Substitutions in a minibinder against glutamyl-tRNA synthetase

The starting design was a 90-residue minibinder with a short strand followed by helices, modelled against a largely beta-stranded sequence from a Mycoplasmatota glutamyl-tRNA synthetase.

Target: MSKTINFKSTIKQNGEEQIIEFSSPVTIEKEGKFEVFSFTEPNSDVHNRIELSEDEINIFASSTTVVLKKGNPIEFPLSIYLEDGTEQTFELVSEWIRDDFLKSNYYLFEYTLSRVVGSESVLIGSYTIELTIV

Starting design: QRRRRVSFSLAFQIALIVHALFKSDSGDAEEAEAALRAAVEALKSAYRRTDDPEERETILEELRRLFEEAGEESEEAREWYERFLREIEQ

The two are predicted to dock like this:
């Protein structure tokens, strides 16, 4: 019996709001402390993976990973692979803001990304992710 | 706040993050150029991975804004942008 994930991301950057929303067949597995959501978009071969736990979230999208840990902002590398195969890496700070895991079929979490400039952090954006399993 | 149309890919979210990274002022020209190239590559990748015309149009608009923000005084950047537009018109 196949399940469907309804994915919604509300993106707030540069004084603008954008919404990314789609539905896809999903495979849900437990791997250690993580509940793992794996889905491939219907119109491409792009594989997406989101690993959720009570204190750690990993978002794998394309070749890039966003890492969240509850309780503390963390530094992590955001990597973009260029057409020639070289890797461009930026050090970002992620901060887990809030979450709501009310049911096994609905997961909400919000995070921010900031860049480090000298000794300061500069906000890049705020992202609210909603996963609904149907 | 301005609200934009829905896109269908997580690749586009990554592209938006890198675009915003470029717009944040680091004061380091080398890092700014690296962020510009990464944002362009992420937007191109998102464009190639989707068949949704609304998402494609949104991505093209983000590319246009990126080149405007980069101070389109570089003839090389302008030529690249125009070449890319021709490629996707096919």
């Amino acid at each position: 019996m196949s399940k469907t994930i309804n994915f919604k991301s509300t993106i707030k950057q540069n004084g603008e709001e954008q919404i990314i929303e789609f539905s896809s067949p999903v495979t849900i597995e437990k791997e250690g402390k993580f509940e793992v959501f794996s889905f491939t978009e219907p119109n491409s071969d792009v594989h997406n993976r989101i690993e959720l736990s009570e204190d750690e979230i990993n978002i794998f999208a394309s070749s890039t990973t966003v890492v969240l840990k509850k309780g503390n902002p963390i530094e992590f590398p955001l990597s973009i692979y260029l057409e020639d195969g070289t890797e461009q890496t930026f050090e970002l700070v992620s901060e887990w803001i809030r979450d709501d895991f009310l049911k096994s079929n609905y997961y909400l979490f919000e995070y921010t990304l900031s860049r480090v400039v000298g000794s300061e952090s500069v906000l890049i954006g705020s992202y609210t992710i909603e996963l609904t399993i149907v | 706040q301005r609200r934009r149309r829905v896109s269908f890919s997580l690749a586009f979210q990554i592209a938006l993050i890198v675009h915003a990274l470029f717009k944040s002022d680091s004061g380091d020209a080398e890092e700014a150029e690296a962020a510009l190239r990464a944002a362009v590559e992420a937007l191109k990748s998102a464009y190639r991975r989707t068949d949704d015309p609304e998402e494609r149009e949104t991505i093209l608009e983000e590319l246009r804004r990126l080149f405007e923000e980069a101070g389109e005084e570089s003839e090389e950047a302008r030529e690249w942008y125009e070449r890319f537009l021709r490629e996707i018109e096919q």

The binder's strand lay beside target Ile19 and Ile20. Its first helix ran across the target's strands, placing Leu10 against Phe7, Ile17 against Leu113 and Tyr127, and Leu21 against Phe90. Its second helix covered target Ile80 and Phe90 and formed salt bridges to Arg115 and Glu83.

All structures, and all judgments of whether binding rose, fell or held, came from computation rather than measurement. Each step altered the reference, the best design so far, at several positions together, so explanations are inferences.

Swapped into the starting design, K23R, E31K and E41D impaired predicted binding. No reliable pose emerged. Binder Glu31 had paired with target Arg115, where lysine would bring like charges together. In the second helix, Asp41 might also fall short of target Leu82 and the Glu83 backbone, which glutamate had reached.

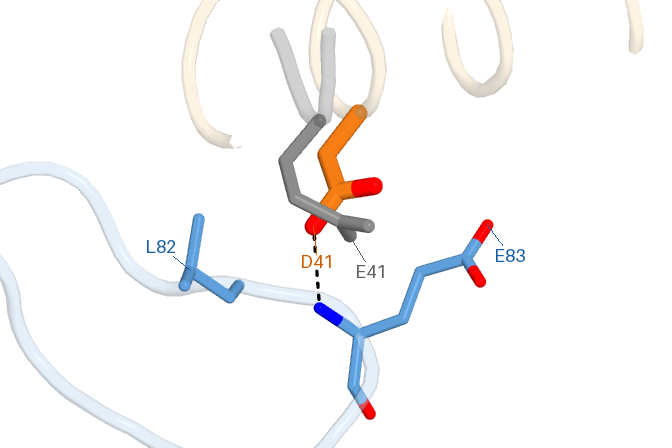
E41D near target Leu82 and Glu83, with the old side chain gray, the new one orange and target residues blue. Dashes in these pictures mark polar contacts in a single prediction; the text goes by what most predictions agree on, which may be fewer bonds.

The predicted outcome for L10F, F12L, I14V and L16V, all in the first helix, was a large loss. The variant could not be placed with confidence. Phenylalanine may have crowded the site of binder Leu10, among target Phe7, Asn48 and Ala61, while the smaller replacements may have loosened packing on target Ile20, Thr64 and Gln18.

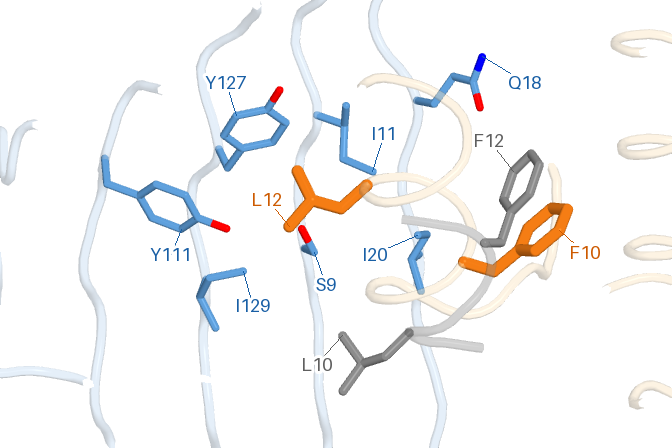
L10F and F12L laid onto the earlier pose, near target Ile11, Gln18, Ile20 and Tyr111.

With V18L, K23A and A35D, the binder was expected to bind about as strongly as before. Binder Leu18 reached target Phe90 as well as Ile80, and Asp35 traded packing on Phe90 for a salt bridge to Arg115, but Ala23 all but lost target Asn14. These effects may have cancelled, and the reference stayed.

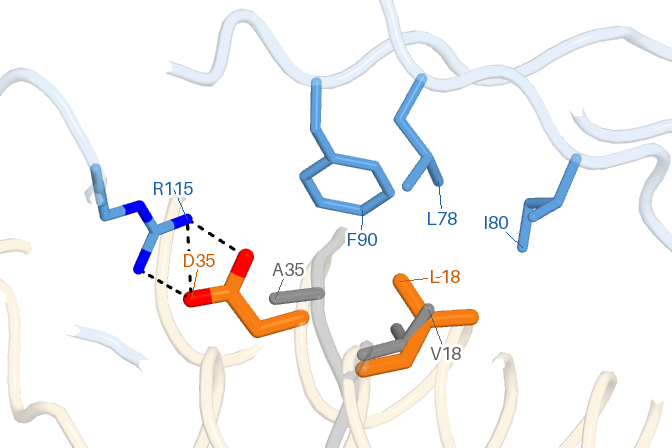
V18L and A35D with target Ile80, Phe90 and Arg115.

The S7K, S9G, A11L variant was a stronger predicted binder and became the reference. Both serines, in the loop after the strand, had only grazed the target, as did the new Lys7. Binder Gly9 and Leu11, however, made backbone hydrogen bonds to target Glu41, and Leu11 packed on Val46, where alanine had held no steady contact. Binder Arg4 also paired with the backbone of target Ile19, and Arg5 formed a salt bridge to Glu21. Glycine's flexibility may have helped strand and helix settle together.

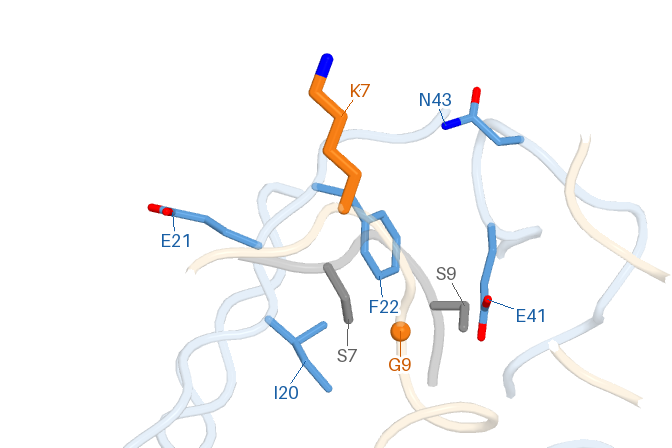
S9G and S7K near target Glu21, Phe22, Glu41 and Asn43.

The modelled interaction benefited from A20Q, L21V and K23R in the first helix, and these were carried forward. Binder Gln20 packed on target Ile124, which alanine had scarcely reached. Val21 kept Phe90 and Arg115 but gave up Leu92 and Ile124, so the longer glutamine may have compensated for its shortened neighbor. Arg23 lay on target Asn14 as lysine had, and evidently was not harmful in every setting.

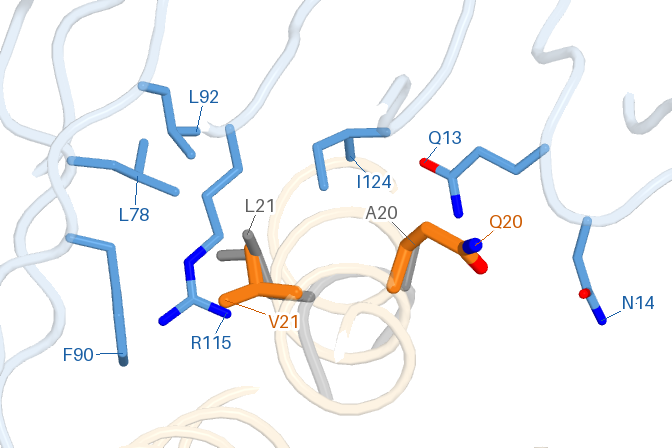
L21V and A20Q with target Phe90, Leu92, Arg115 and Ile124.

Introduced into this reference, R2I, R5E, I17K and E41Q severely impaired predicted binding, leaving no dependable pose. Binder Ile17 had rested on target Leu113 and Tyr127, a greasy surface poorly suited to a charged lysine. Glutamate at binder position 5 would also turn the salt bridge with target Glu21 into a repulsion. Either could account for the loss.

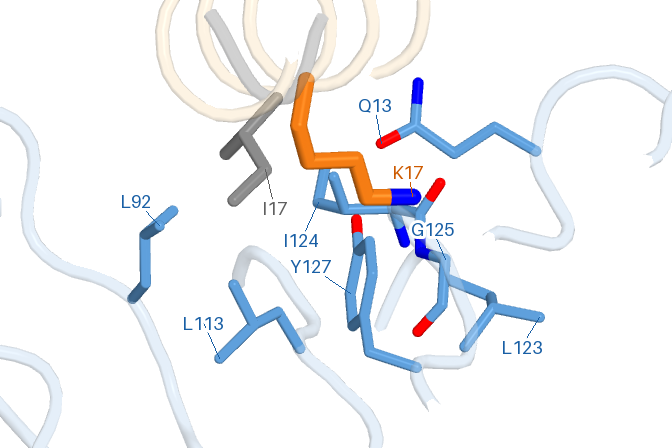
I17K laid onto the earlier pose, near target Leu92, Leu113 and Tyr127.

For R5W, L16Y and A35V, the computed outcome was a large loss. The binder's position became uncertain. Tryptophan could not replace the salt bridge to target Glu21, and the larger tyrosine and valine may have fitted poorly where binder Leu16 had met target Ile11 and Ala35 had met Phe90.

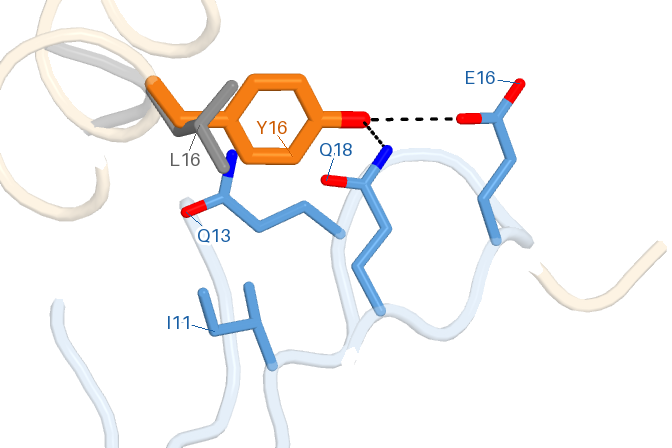
L16Y beside target Ile11, Gln13 and Gln18.

Given K7Y, G9D and V18E, the binder was expected to bind much less strongly. It adopted a different pose, in which Tyr7 and Asp9 made little contact and Glu18 paired with target Arg115. Binder Val18 had packed on target Ile80, and a charge there, perhaps with the loss of the loop glycine, may have disfavored the original arrangement.

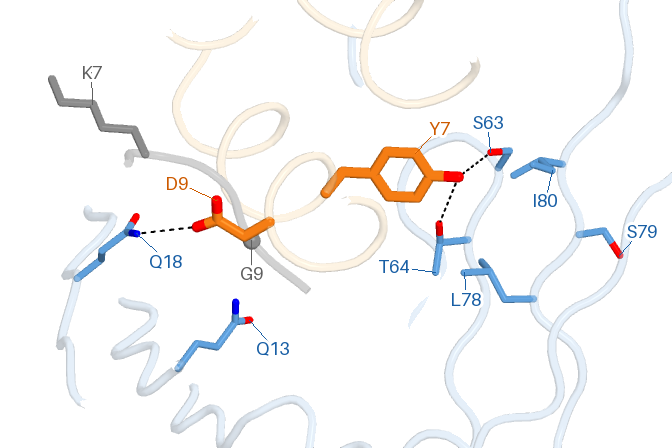
K7Y and G9D, with the old binder laid onto the new pose, near target Gln13, Thr64 and Ile80.

The R3H, F8I, L10M variant was a stronger binder in the prediction and replaced the reference. Binder His3 made a hydrogen bond to target Glu17 in place of a salt bridge, and Ile8 remained peripheral. Met10 kept leucine's contacts with target Phe7, Ala61 and Glu41, while binder Val18 and Ala34 picked up Phe90. Flexible methionine may have let the helix seat better, although the contacts offered no clear explanation.

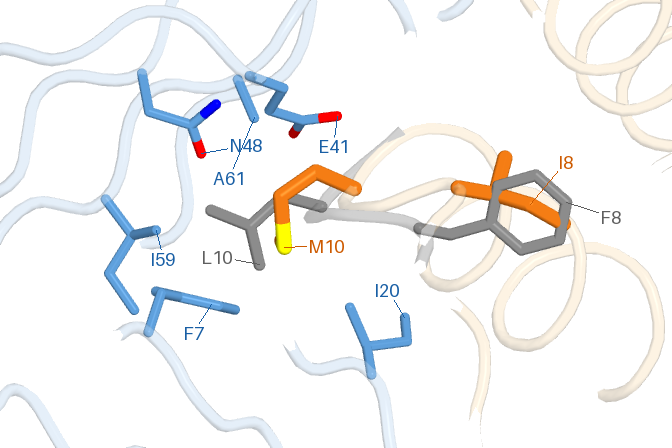
L10M and F8I with target Phe7, Ile20, Glu41 and Ala61.

The predicted interaction suffered greatly with V6A, L11Y and I14V. Binder Ala6 kept its backbone pairing with target Glu21 but lost that with Ile19, consistent with alanine's weaker preference for strands. Val14 still touched target Thr64. Tyr11 added a hydrogen bond to target Ser62, but binder Arg49 lost its hold on nearby Ser44, perhaps displaced by the ring.

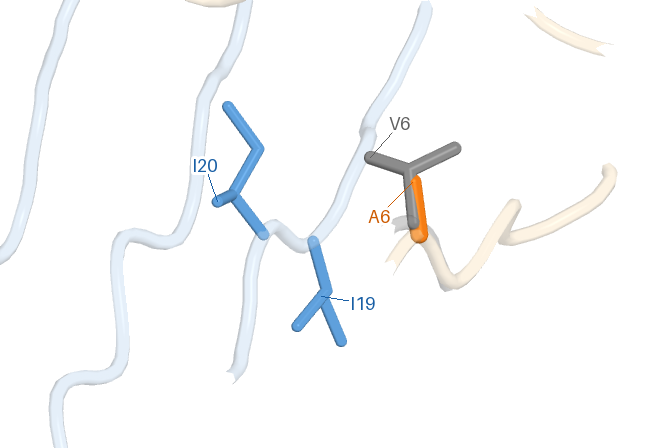
V6A beside target Ile19 and Ile20.

Swapped into the reference, L16Y, I17L and S26R sharply reduced predicted binding. No convincing complex formed in the model. Tyrosine again replaced the leucine on target Ile11, making it a suspect, though it was never tested alone. Binder Leu17 might also fit target Leu113 and Tyr127 differently, and Arg26 would bring positive charge near target Arg115.

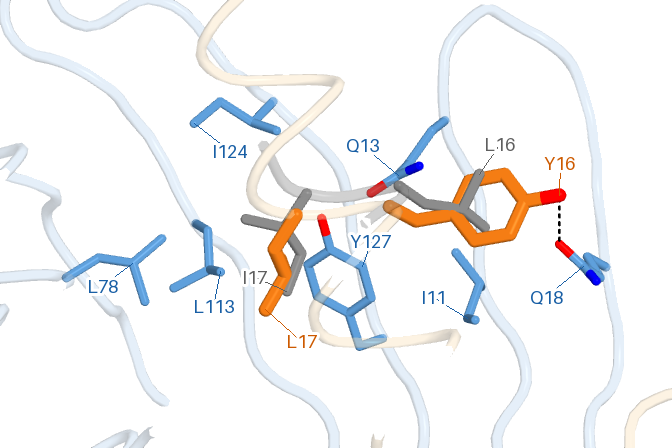
L16Y and I17L with target Ile11, Gln13, Leu113 and Tyr127.

The computed outcome for R5W, M10N and R49N was a loss. Binder Trp5 packed on target Ile19 and Glu21 but forfeited the salt bridge. Asn10 gained a hydrogen bond to target Asn48 while leaving Phe7, and Asn49 no longer reached the Ser44 backbone. The new contacts apparently did not repay the lost charge pairing, packing and reach.

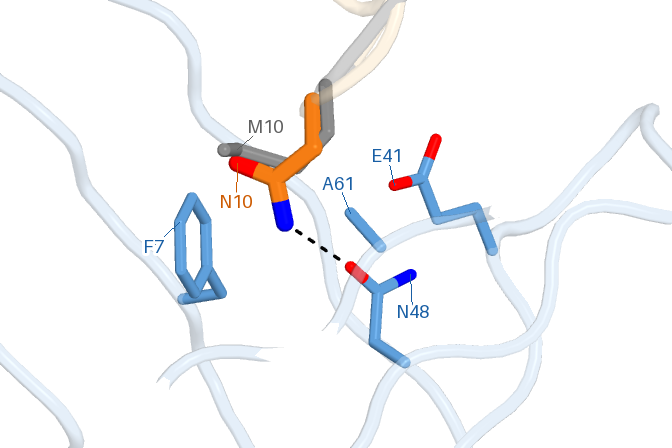
M10N among target Phe7, Glu41, Asn48 and Ala61.

With S26M, E31W and R49H, the binder was predicted to bind about equally well, and the reference was retained. Binder Trp31 replaced the salt bridge to target Arg115 with packing on Arg115 and Phe90, suggesting that an aromatic ring could serve there too. His49 touched target Ser44 without the former hydrogen bond, and Met26 found no steady partner.

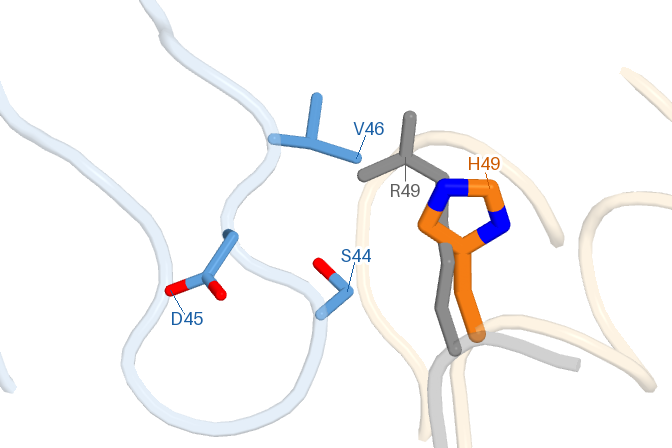
R49H near target Ser44, Asp45 and Val46.

The V6L, I8G, F12Y, D51T variant was a stronger predicted binder and became the reference. Binder Leu6 preserved the strand pairing, and Gly8 hardly touched the target. Tyr12 packed on target Gln18 and Ile20, which phenylalanine had by then only brushed, and formed a hydrogen bond to Gln18. Thr51 bonded to the backbone of target Asn43, where aspartate had held no steady contact. Binder Lys7 also bonded to Asn43, so anchoring this target loop may have contributed.

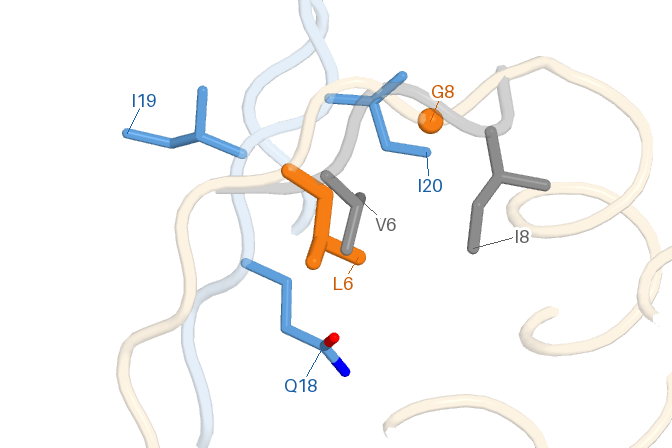
V6L and I8G beside target Gln18, Ile19 and Ile20.

The modelled interaction suffered badly with Q20F, S26V and T51L. Binder Phe20 spread over target Val122, Leu123 and Ile124, but Arg23 lost target Asn14 and Ser24 lost its hydrogen bond to Arg115. The ring may have shifted the end of the helix. Val26 remained marginal, and Leu51 kept the backbone pairing with target Asn43 but lacked threonine's hydrogen-bonding hydroxyl.

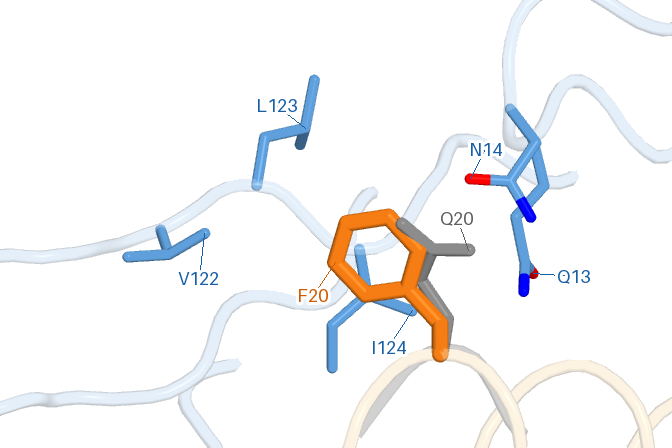
Q20F with target Asn14, Val122, Leu123 and Ile124.

Placed in the reference, E41Q, D52N and I59V left predicted binding essentially unaltered and were not kept. Binder Gln41 still packed on target Ile80 and Leu82, and replaced an approach of like charges with a hydrogen bond to the Glu83 backbone. Asn52 packed on target Asn43 while binder Lys7 lost its bond there, perhaps offsetting any benefit. Val59 lay outside the interface.

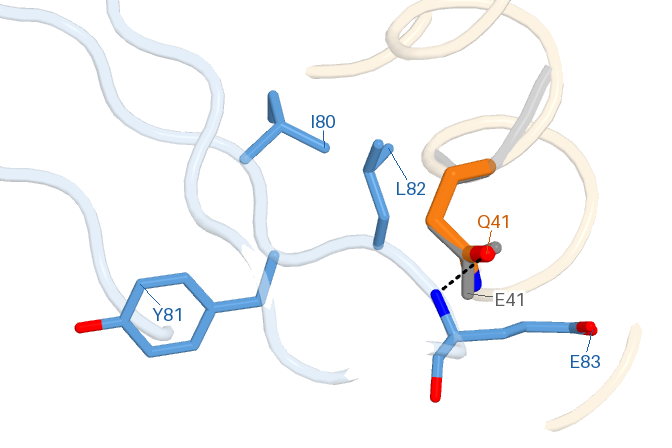
E41Q with target Ile80, Leu82 and Glu83.

The best design was therefore the one reached with V6L, I8G, F12Y and D51T. It had a confidently modelled interface and far better predicted binding than the start.

Final design: QRHRRLKGGMLYQIALIVHQVFRSDSGDAEEAEAALRAAVEALKSAYRRTTDPEERETILEELRRLFEEAGEESEEAREWYERFLREIEQ

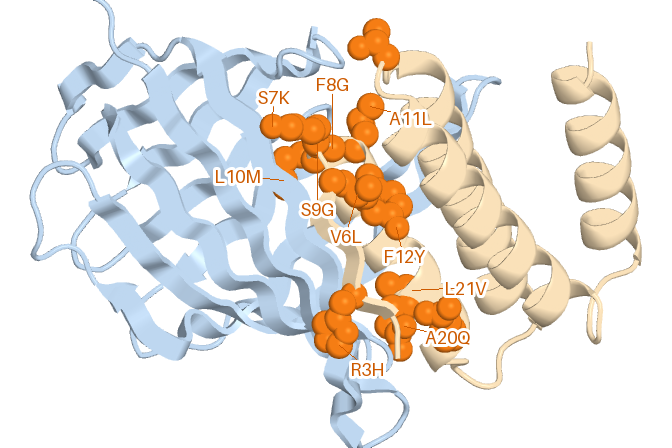
The final complex, with the target pale blue, the binder pale orange and side chains that differ from the start as orange spheres.

For this target, the predictions favored a binder strand paired with target Glu17, Ile19 and Glu21, with valine or leucine at position 6 and Arg5 opposite Glu21, followed by a glycine-containing loop. Along the first helix they favored aliphatic side chains: Met10 on target Phe7, Leu11 on Val46, Ile14 on Thr64, Leu16 on Ile11, Ile17 on Leu113 and Tyr127, Val18 on Ile80 and Val21 on Phe90. Around these, they favored polar groups: Tyr12 at target Gln18, Gln20 at Ile124, Ser24 and Glu31 at Arg115, Lys44 and Arg48 at Glu83, and Arg49 and Thr51 at the backbone from Asn43 to Asp45.

The predictions disfavored variants with charges at binder positions 17 or 18, aromatic rings at 10, 11, 16 or 20, valine at 14, a positive charge facing target Arg115, or loss of Arg5. Because no substitution was tested alone, these preferences belong most securely to the combinations in which they appeared.